Side-chain changes in a nanobody against YaaA

The target was the bacterial S4 domain protein YaaA: MKEKIFLTSEYMTLGQMLKEASIISSGGQAKWFLAENSVFVDGELENRRGRKLYSGMMIEIPSYGTYFIAKQASDAAE

Starting nanobody, numbered sequentially rather than by an antibody scheme: QVQLVETGGGLVQAGGSLRLSCAASGNISSIAHMGWFRQAPGKQRELVAAITIRGRPVYADSVKGRFTISRDNTKGSVYLQMNSLKPEDTAVYYCAALQYYSDDTSELYWGRGTQVTVSS

Backbone model:
């Protein structure tokens, strides 16, 4: 499953992305989630909930899906 | 600092098996996730398998059912059992390890790689 996550600033953290994608309910759950699951940012292993994610990055989370970080919807003509 | 050394690569006939080992040395106490990646000539490096600190594995579709990843947290070692090898598995195999420090700081370490060549 592929999904776009839209930025409201220059970046969001991996923990914020997990919350935005409804994978976790609160930012406090991100550390536990990242300890229990392999997450890949642009094909590389990542487990920092504070990892900054910028427009154009791809996050792959096995069993959950693939997430693309994009600029605000107003910047991307739909 | 962490150093990773892969062993167990080599030349094998199609249908054969190899077991790769990766030993971590240095400051291994905060190693979290580990994995195996591979790169064939002219291709981008790709995931083969990864394993969390609690032992939960993930595999690339191309190796599911044939490869098994495992780890020994006390040694800081990760292993890849490769069965039913095919010529398309020919690549340099790299060990990777994530050393976790904090929410904002981690280091991703790579080994030098070990060549696996599967002849038809």
């Amino acid at each position: 499953m592929k999904e776009k996550i839209f930025l409201t600033s220059e970046y969001m953290t991996l923990g914020q992305m997990l919350k935005e994608a409804s994978i976790i309910s609160s930012g406090g759950q991100a550390k536990w989630f990242l300890a229990e699951n392999s997450v890949f940012v642009d094909g590389e292993l990542e487990n920092r909930r504070g990892r900054k994610l910028y427009s154009g990055m791809m996050i792959e989370i096995p069993s959950y899906g693939t997430y693309f970080i994009a600029k605000q919807a107003s910047d991307a003509a739909e | 600092q962490v150093q990773l050394v892969e062993t167990g690569g080599g030349l094998v006939q199609a249908g054969g098996s190899l077991r790769l080992s990766c030993a971590a040395s240095g400051n291994i106490s905060s190693i979290a996730h580990m994995g195996w990646f591979r790169q064939a000539p002219g291709k981008q490096r790709e995931l083969v398998a990864a394993i969390t600190i609690r032992g939960r594995p993930v595999y690339a579709d191309s190796v599911k059912g044939r490869f098994t990843i495992s780890r020994d947290n006390t040694k800081g070692s990760v292993y890849l059992q490769m069965n039913s090898l095919k010529p398309e598995d020919t690549a340099v195999y790299y060990c990777a390890a994530l050393q976790y420090y904090s929410d904002d700081t981690s280091e991703l370490y790579w080994g030098r790689g070990t060549q696996v060549t599967v002849s038809s």

All structures and effects on binding described here were predicted, and none was tested by experiment.

1. Leu98Met, in the nanobody's CDR3, sent computed binding down. The leucine had rested against the target's Leu45, Glu46 and Asn47, whereas the methionine variant could not be placed reliably on the target. A compact, branched side chain may have suited this stretch better than a longer, flexible one. The starting design remained the parent sequence, the best so far and the basis for the next change.

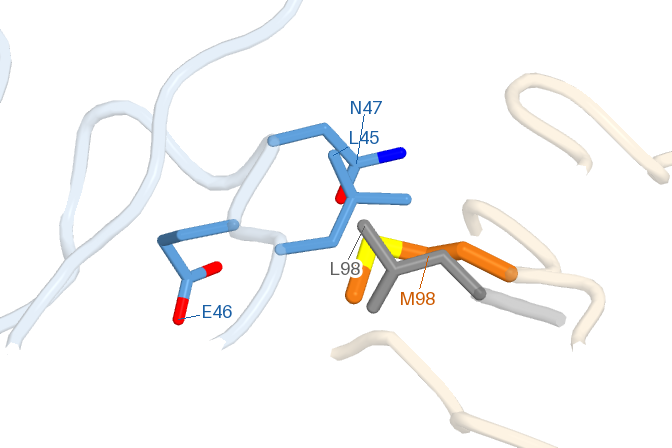
Leu98Met is shown beside target residues Leu45, Glu46 and Asn47, with the old side chain gray, the new one orange and the target's residues blue. Dashes in these pictures mark polar contacts in a single prediction; only those that persist from model to model count as bonds in the text.

2. With Thr105Asn, also in CDR3, computed binding went up. Both side chains only grazed the target's Arg48, so the local contacts did not explain the gain. Elsewhere, the binder's His33 came to lie against target Ser38, which suggested an indirect effect. The variant became the parent sequence.

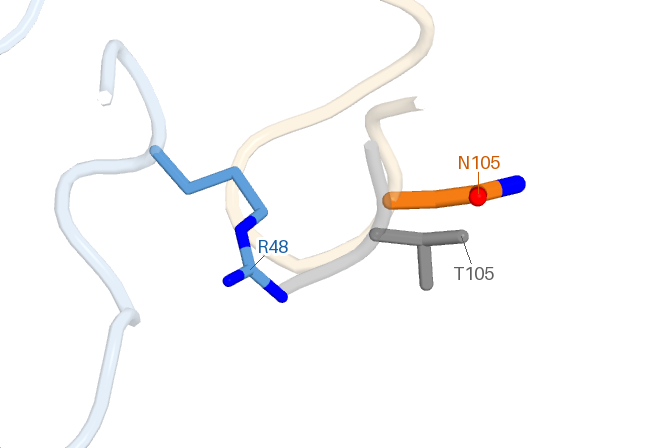
Thr105Asn is shown with the target's Arg48.

3. Leu108Trp was expected to make a much weaker binder. This CDR3 leucine had been in contact with target Glu44, and with tryptophan no dependable bound arrangement emerged. The large indole ring may have been too bulky for the space beside the target. Leu108 was kept.

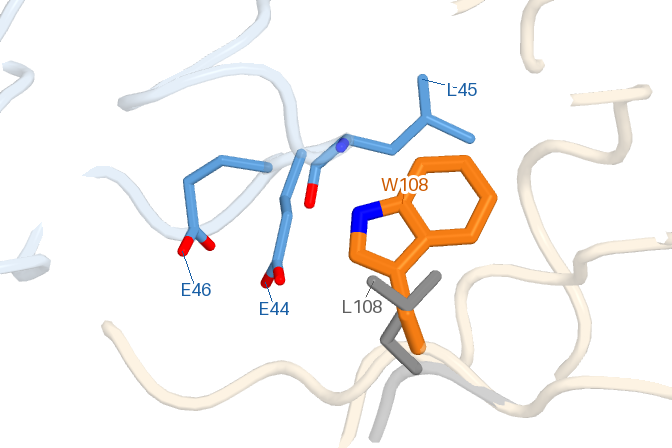
Leu108Trp is overlaid on the parent's pose near target residues Glu44, Leu45 and Glu46.

4. Ile51Phe, in CDR2, brought computed binding down sharply. Isoleucine had only brushed the target's Ser38, and the variant's placement was uncertain. So slight a contact could hardly account for the loss, and the ring may instead have disturbed the nanobody's own packing beneath the loop. The change was dropped.

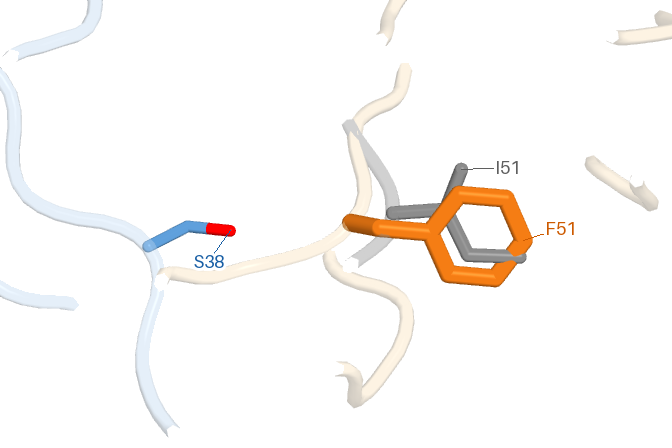
Ile51Phe is overlaid on the parent's pose near the target's Ser38.

5. Computed binding went up greatly with Ser106Asn in CDR3. Serine had packed against target Arg48 and hydrogen-bonded to it. Asparagine preserved these interactions and added hydrogen bonds to the target's Glu46 and Asn47, while the binder's Asp103 gained a backbone-to-backbone hydrogen bond with target Arg49. An amide reaches farther than a serine hydroxyl and has separate donor and acceptor groups, which probably let it engage more of this polar loop. Asn106 joined Asn105 in the parent sequence.

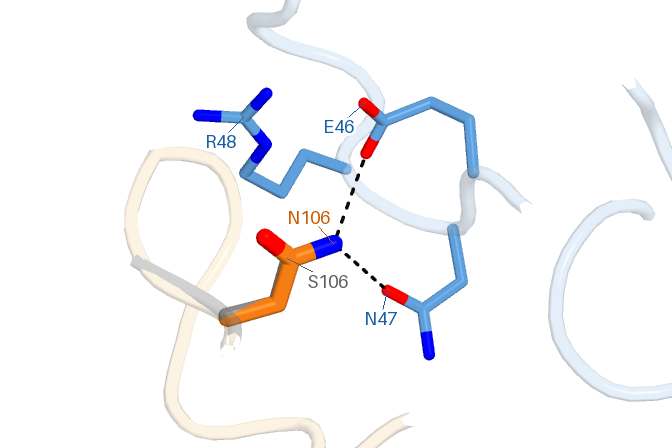
Ser106Asn is shown with target residues Glu46, Asn47 and Arg48.

6. Ala32Gln, in CDR1, gave what was expected to be a stronger binder. Alanine had scarcely reached the target's Asn47. Glutamine hydrogen-bonded to that residue and leaned on Ala35 in the target's helix, and the binder's Arg54 picked up packing against target Glu36. The longer side chain apparently bridged a gap and brought its polar tip to a suitable partner. Gln32 was carried forward.

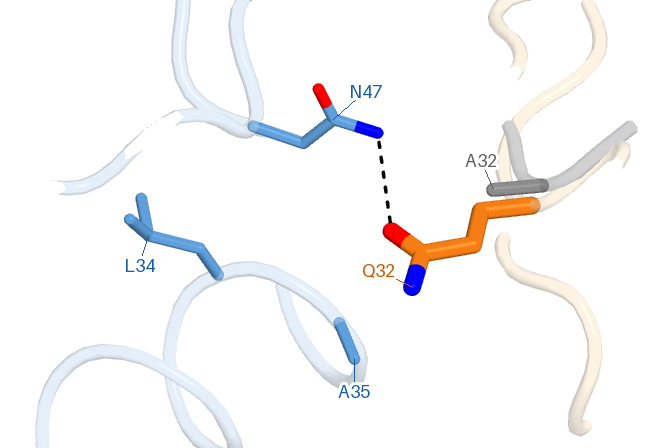
Ala32Gln is shown with target residues Leu34, Ala35 and Asn47.

7. Asp104Thr left computed binding about level. The CDR3 aspartate had made only glancing contact with the target's Arg48 and Gly50. Threonine settled against Gly50, but the backbone hydrogen bond between binder Asp103 and target Arg49 disappeared. The negative charge at position 104 seemed to contribute little despite the nearby arginine, and the parent sequence stood.

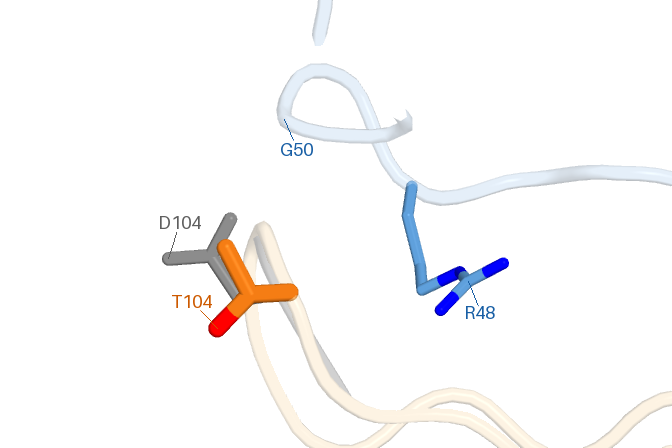
Asp104Thr is shown with the target's Arg48 and Gly50.

8. His33Phe, in CDR1, drove computed binding far down. Histidine had hydrogen-bonded to the backbone of target Leu34 and Asn37 while packing against Ala35, Ser38 and Leu45. Phenylalanine lay against the target's Leu34, Asn37, Ser38 and Asn47, but its ring has no nitrogens with which to make those bonds. Binder Thr52 also lost its packing against target Asn37, and binder Asp103 its backbone bond to target Arg49. Nonpolar contact apparently could not replace a polar ring that satisfied the backbone at the end of the target's helix. His33 stayed.

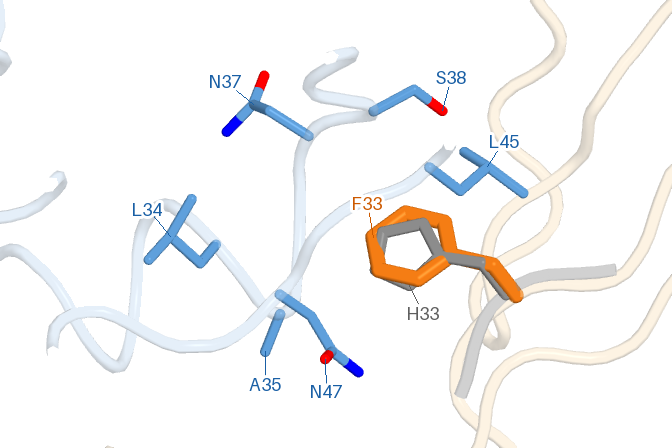
His33Phe is shown among target residues Leu34, Ala35, Asn37, Ser38, Leu45 and Asn47.

9. The Ile51Pro variant was expected to be a far weaker binder. It had no trustworthy bound structure to compare with isoleucine's faint contact with target Ser38. Proline restricts the backbone and lacks an amide hydrogen, so it may have distorted the base of CDR2. Together with round 4, this suggested that Ile51 mainly supported the nanobody's own shape, and it was retained.

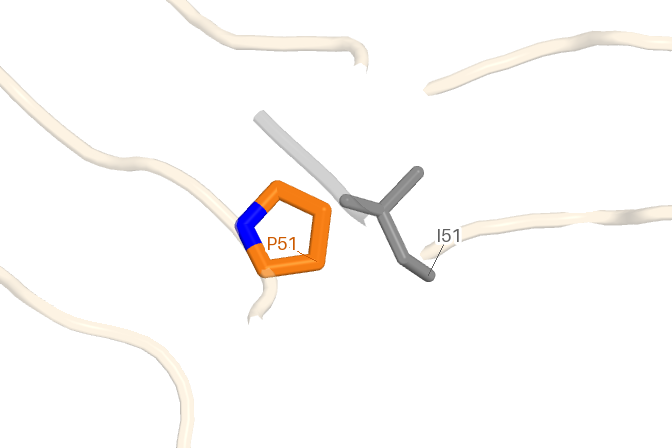
Ile51Pro is shown with no target residue near enough to be drawn.

10. Ser30Arg made no appreciable difference to computed binding. Neither residue at this CDR1 position held a lasting contact with the target, so the added charge presumably found no partner. The backbone bond from binder Asp103 to target Arg49 was lost, as in round 7, without evident cost. The change was not adopted.

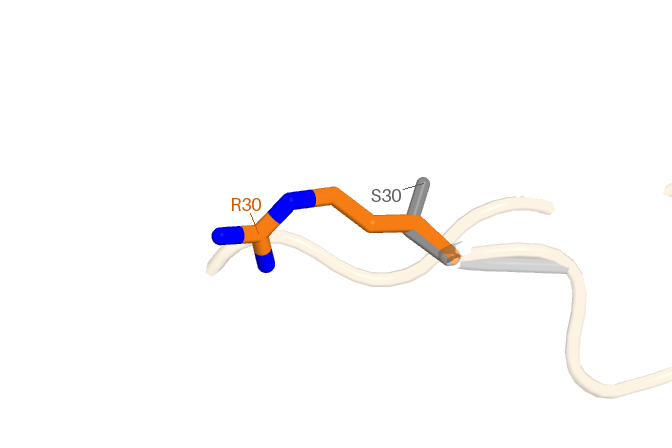
Ser30Arg is shown with no target residue within drawing range.

11. After Gln32Tyr, computed binding went down steeply. Tyrosine still rested on target Ala35, but the hydrogen bond to target Asn47 was gone. Alanine had lacked that bond too, so the residues tried here pointed to the value of a well-placed amide, although the rigid ring may also have fitted poorly. The parent sequence kept Gln32.

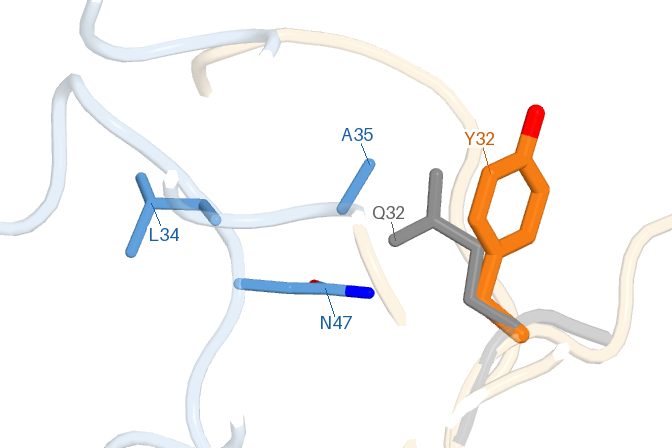
Gln32Tyr is shown with target residues Leu34, Ala35 and Asn47.

12. Asp104Glu was expected to bind about as well as the parent sequence. In place of aspartate's marginal contacts with target Arg48 and Gly50, glutamate made a hydrogen bond through its backbone to Arg48, while binder Asp103 lost its backbone bond to target Arg49. These effects may have cancelled, or both may have been small. Asp104 remained.

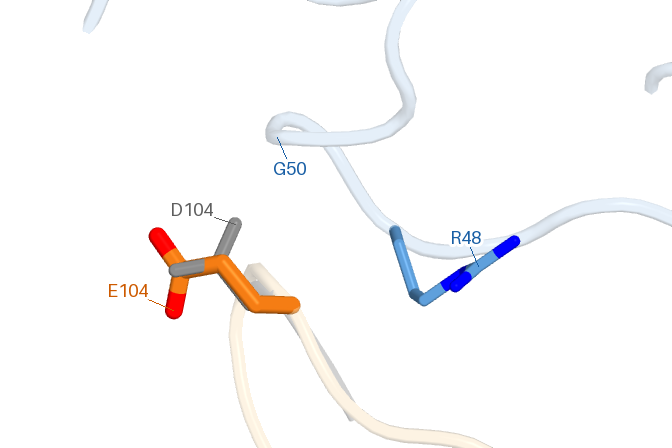
Asp104Glu is shown with the target's Arg48 and Gly50.

13. Computed binding held steady with Asn105Gln. Like asparagine, glutamine merely skimmed the target's Arg48. The extra methylene brought no new interaction, and the position seemed to accept either amide. The parent sequence was unchanged.

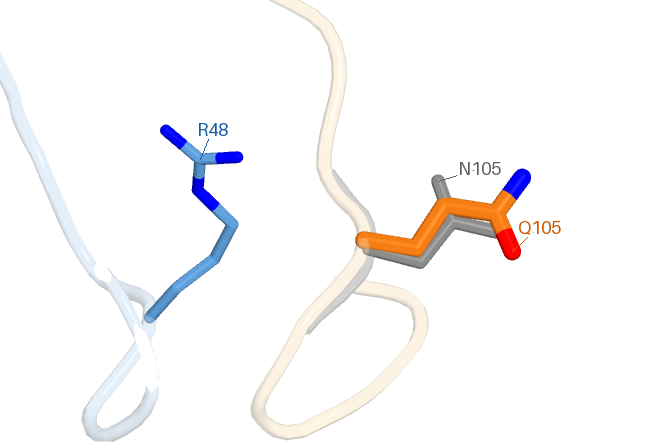
Asn105Gln is shown with the target's Arg48.

14. Leu108Ile left computed binding essentially where it was. By this round the leucine only lightly touched target Glu44, and isoleucine made no persistent target contact. Set beside round 3, this suggested that the contact was dispensable, and that the position tolerated a residue of similar size far better than a bulky ring. Leucine was retained.

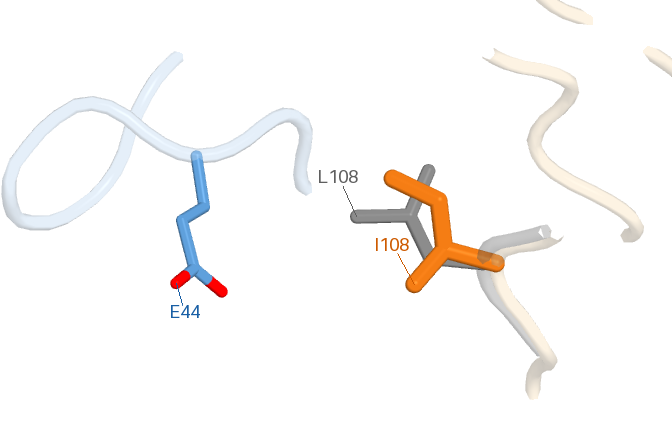
Leu108Ile is shown with the target's Glu44.

15. Asp103Asn, in CDR3, was expected to be neither a stronger nor a weaker binder. Aspartate had formed a salt bridge with target Arg49, packed against it, and paired its backbone with that of Arg49 and Gly50. Asparagine kept the packing and backbone bonds and replaced the salt bridge with a hydrogen bond. A neutral polar partner thus appeared sufficient for this arginine. The parent sequence kept Asp103.

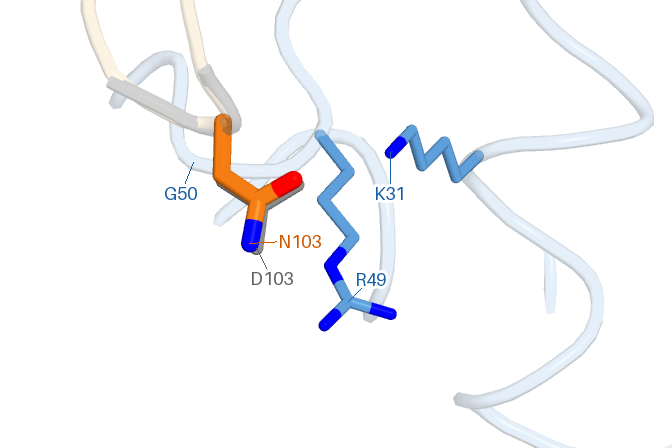
Asp103Asn is shown with target residues Lys31, Arg49 and Gly50.

16. With Asn106Asp, computed binding went down by a large margin. Aspartate still packed against target Arg48 and formed a salt bridge with it, but it gave up asparagine's hydrogen bonds to the target's Glu46 and Asn47 and put a negative charge close to Glu46. Binder Ala50 gained contact with target Phe40, while binder Gln32, His33 and Phe37 lost their packing against target Ala35, Ser38 and Leu45, respectively. Charge repulsion and the missing amide donor probably outweighed the salt bridge and shifted the wider interface. Asn106 was kept.

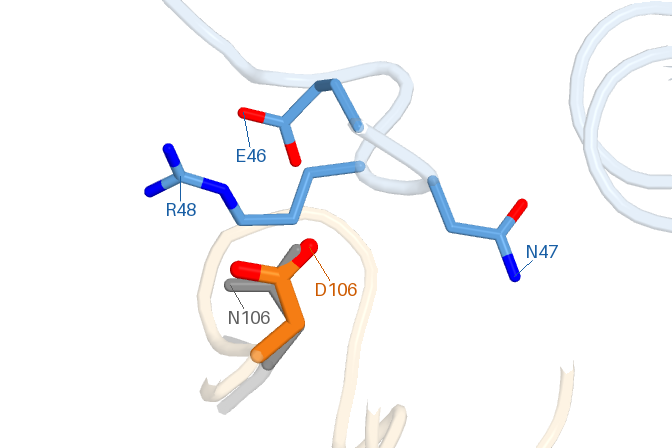
Asn106Asp is shown with target residues Glu46, Asn47 and Arg48.

The best design overall carried Ala32Gln/Thr105Asn/Ser106Asn, had a confidently modelled interface, and was expected to be a much stronger binder than the starting nanobody: QVQLVETGGGLVQAGGSLRLSCAASGNISSIQHMGWFRQAPGKQRELVAAITIRGRPVYADSVKGRFTISRDNTKGSVYLQMNSLKPEDTAVYYCAALQYYSDDNNELYWGRGTQVTVSS

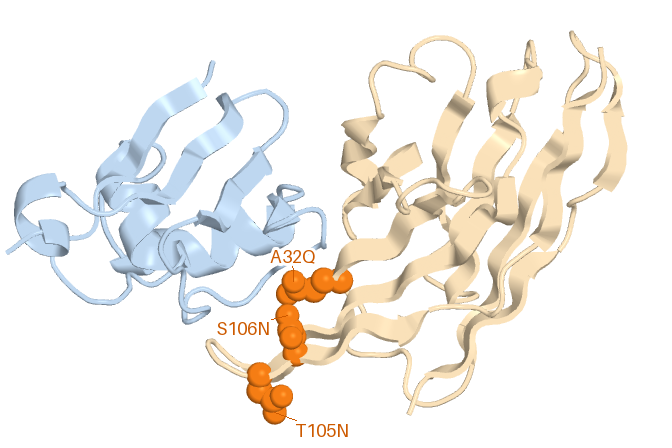
The whole final complex is shown with the target pale blue, the binder pale orange and the side chains changed by Ala32Gln/Thr105Asn/Ser106Asn as orange spheres.

Against YaaA, the predictions favored precisely placed hydrogen-bonding side chains. These were the binder's Asn106 facing target Glu46, Asn47 and Arg48, Gln32 reaching target Asn47, and His33 meeting the backbone of target Leu34 and Asn37. At binder position 103, either aspartate or asparagine served beside target Arg49 and Gly50. Leucine was preferred to methionine at binder position 98, over target Leu45 to Asn47. The binder's Phe37, Leu47 and Val58 supplied further packing around target Leu45, Phe40 and Pro62, and its Thr52, Arg54 and Arg56 met target Glu36 and Asn37, although none of these was varied.

At the margins of the binder's interface, the predictions favored an amide at 105 and isoleucine at 51, and were indifferent to the changes tried at 30 and 104. They disfavored a negative charge at 106, tyrosine at 32, a nonpolar ring at 33, tryptophan's bulk at 108, and phenylalanine or proline at 51.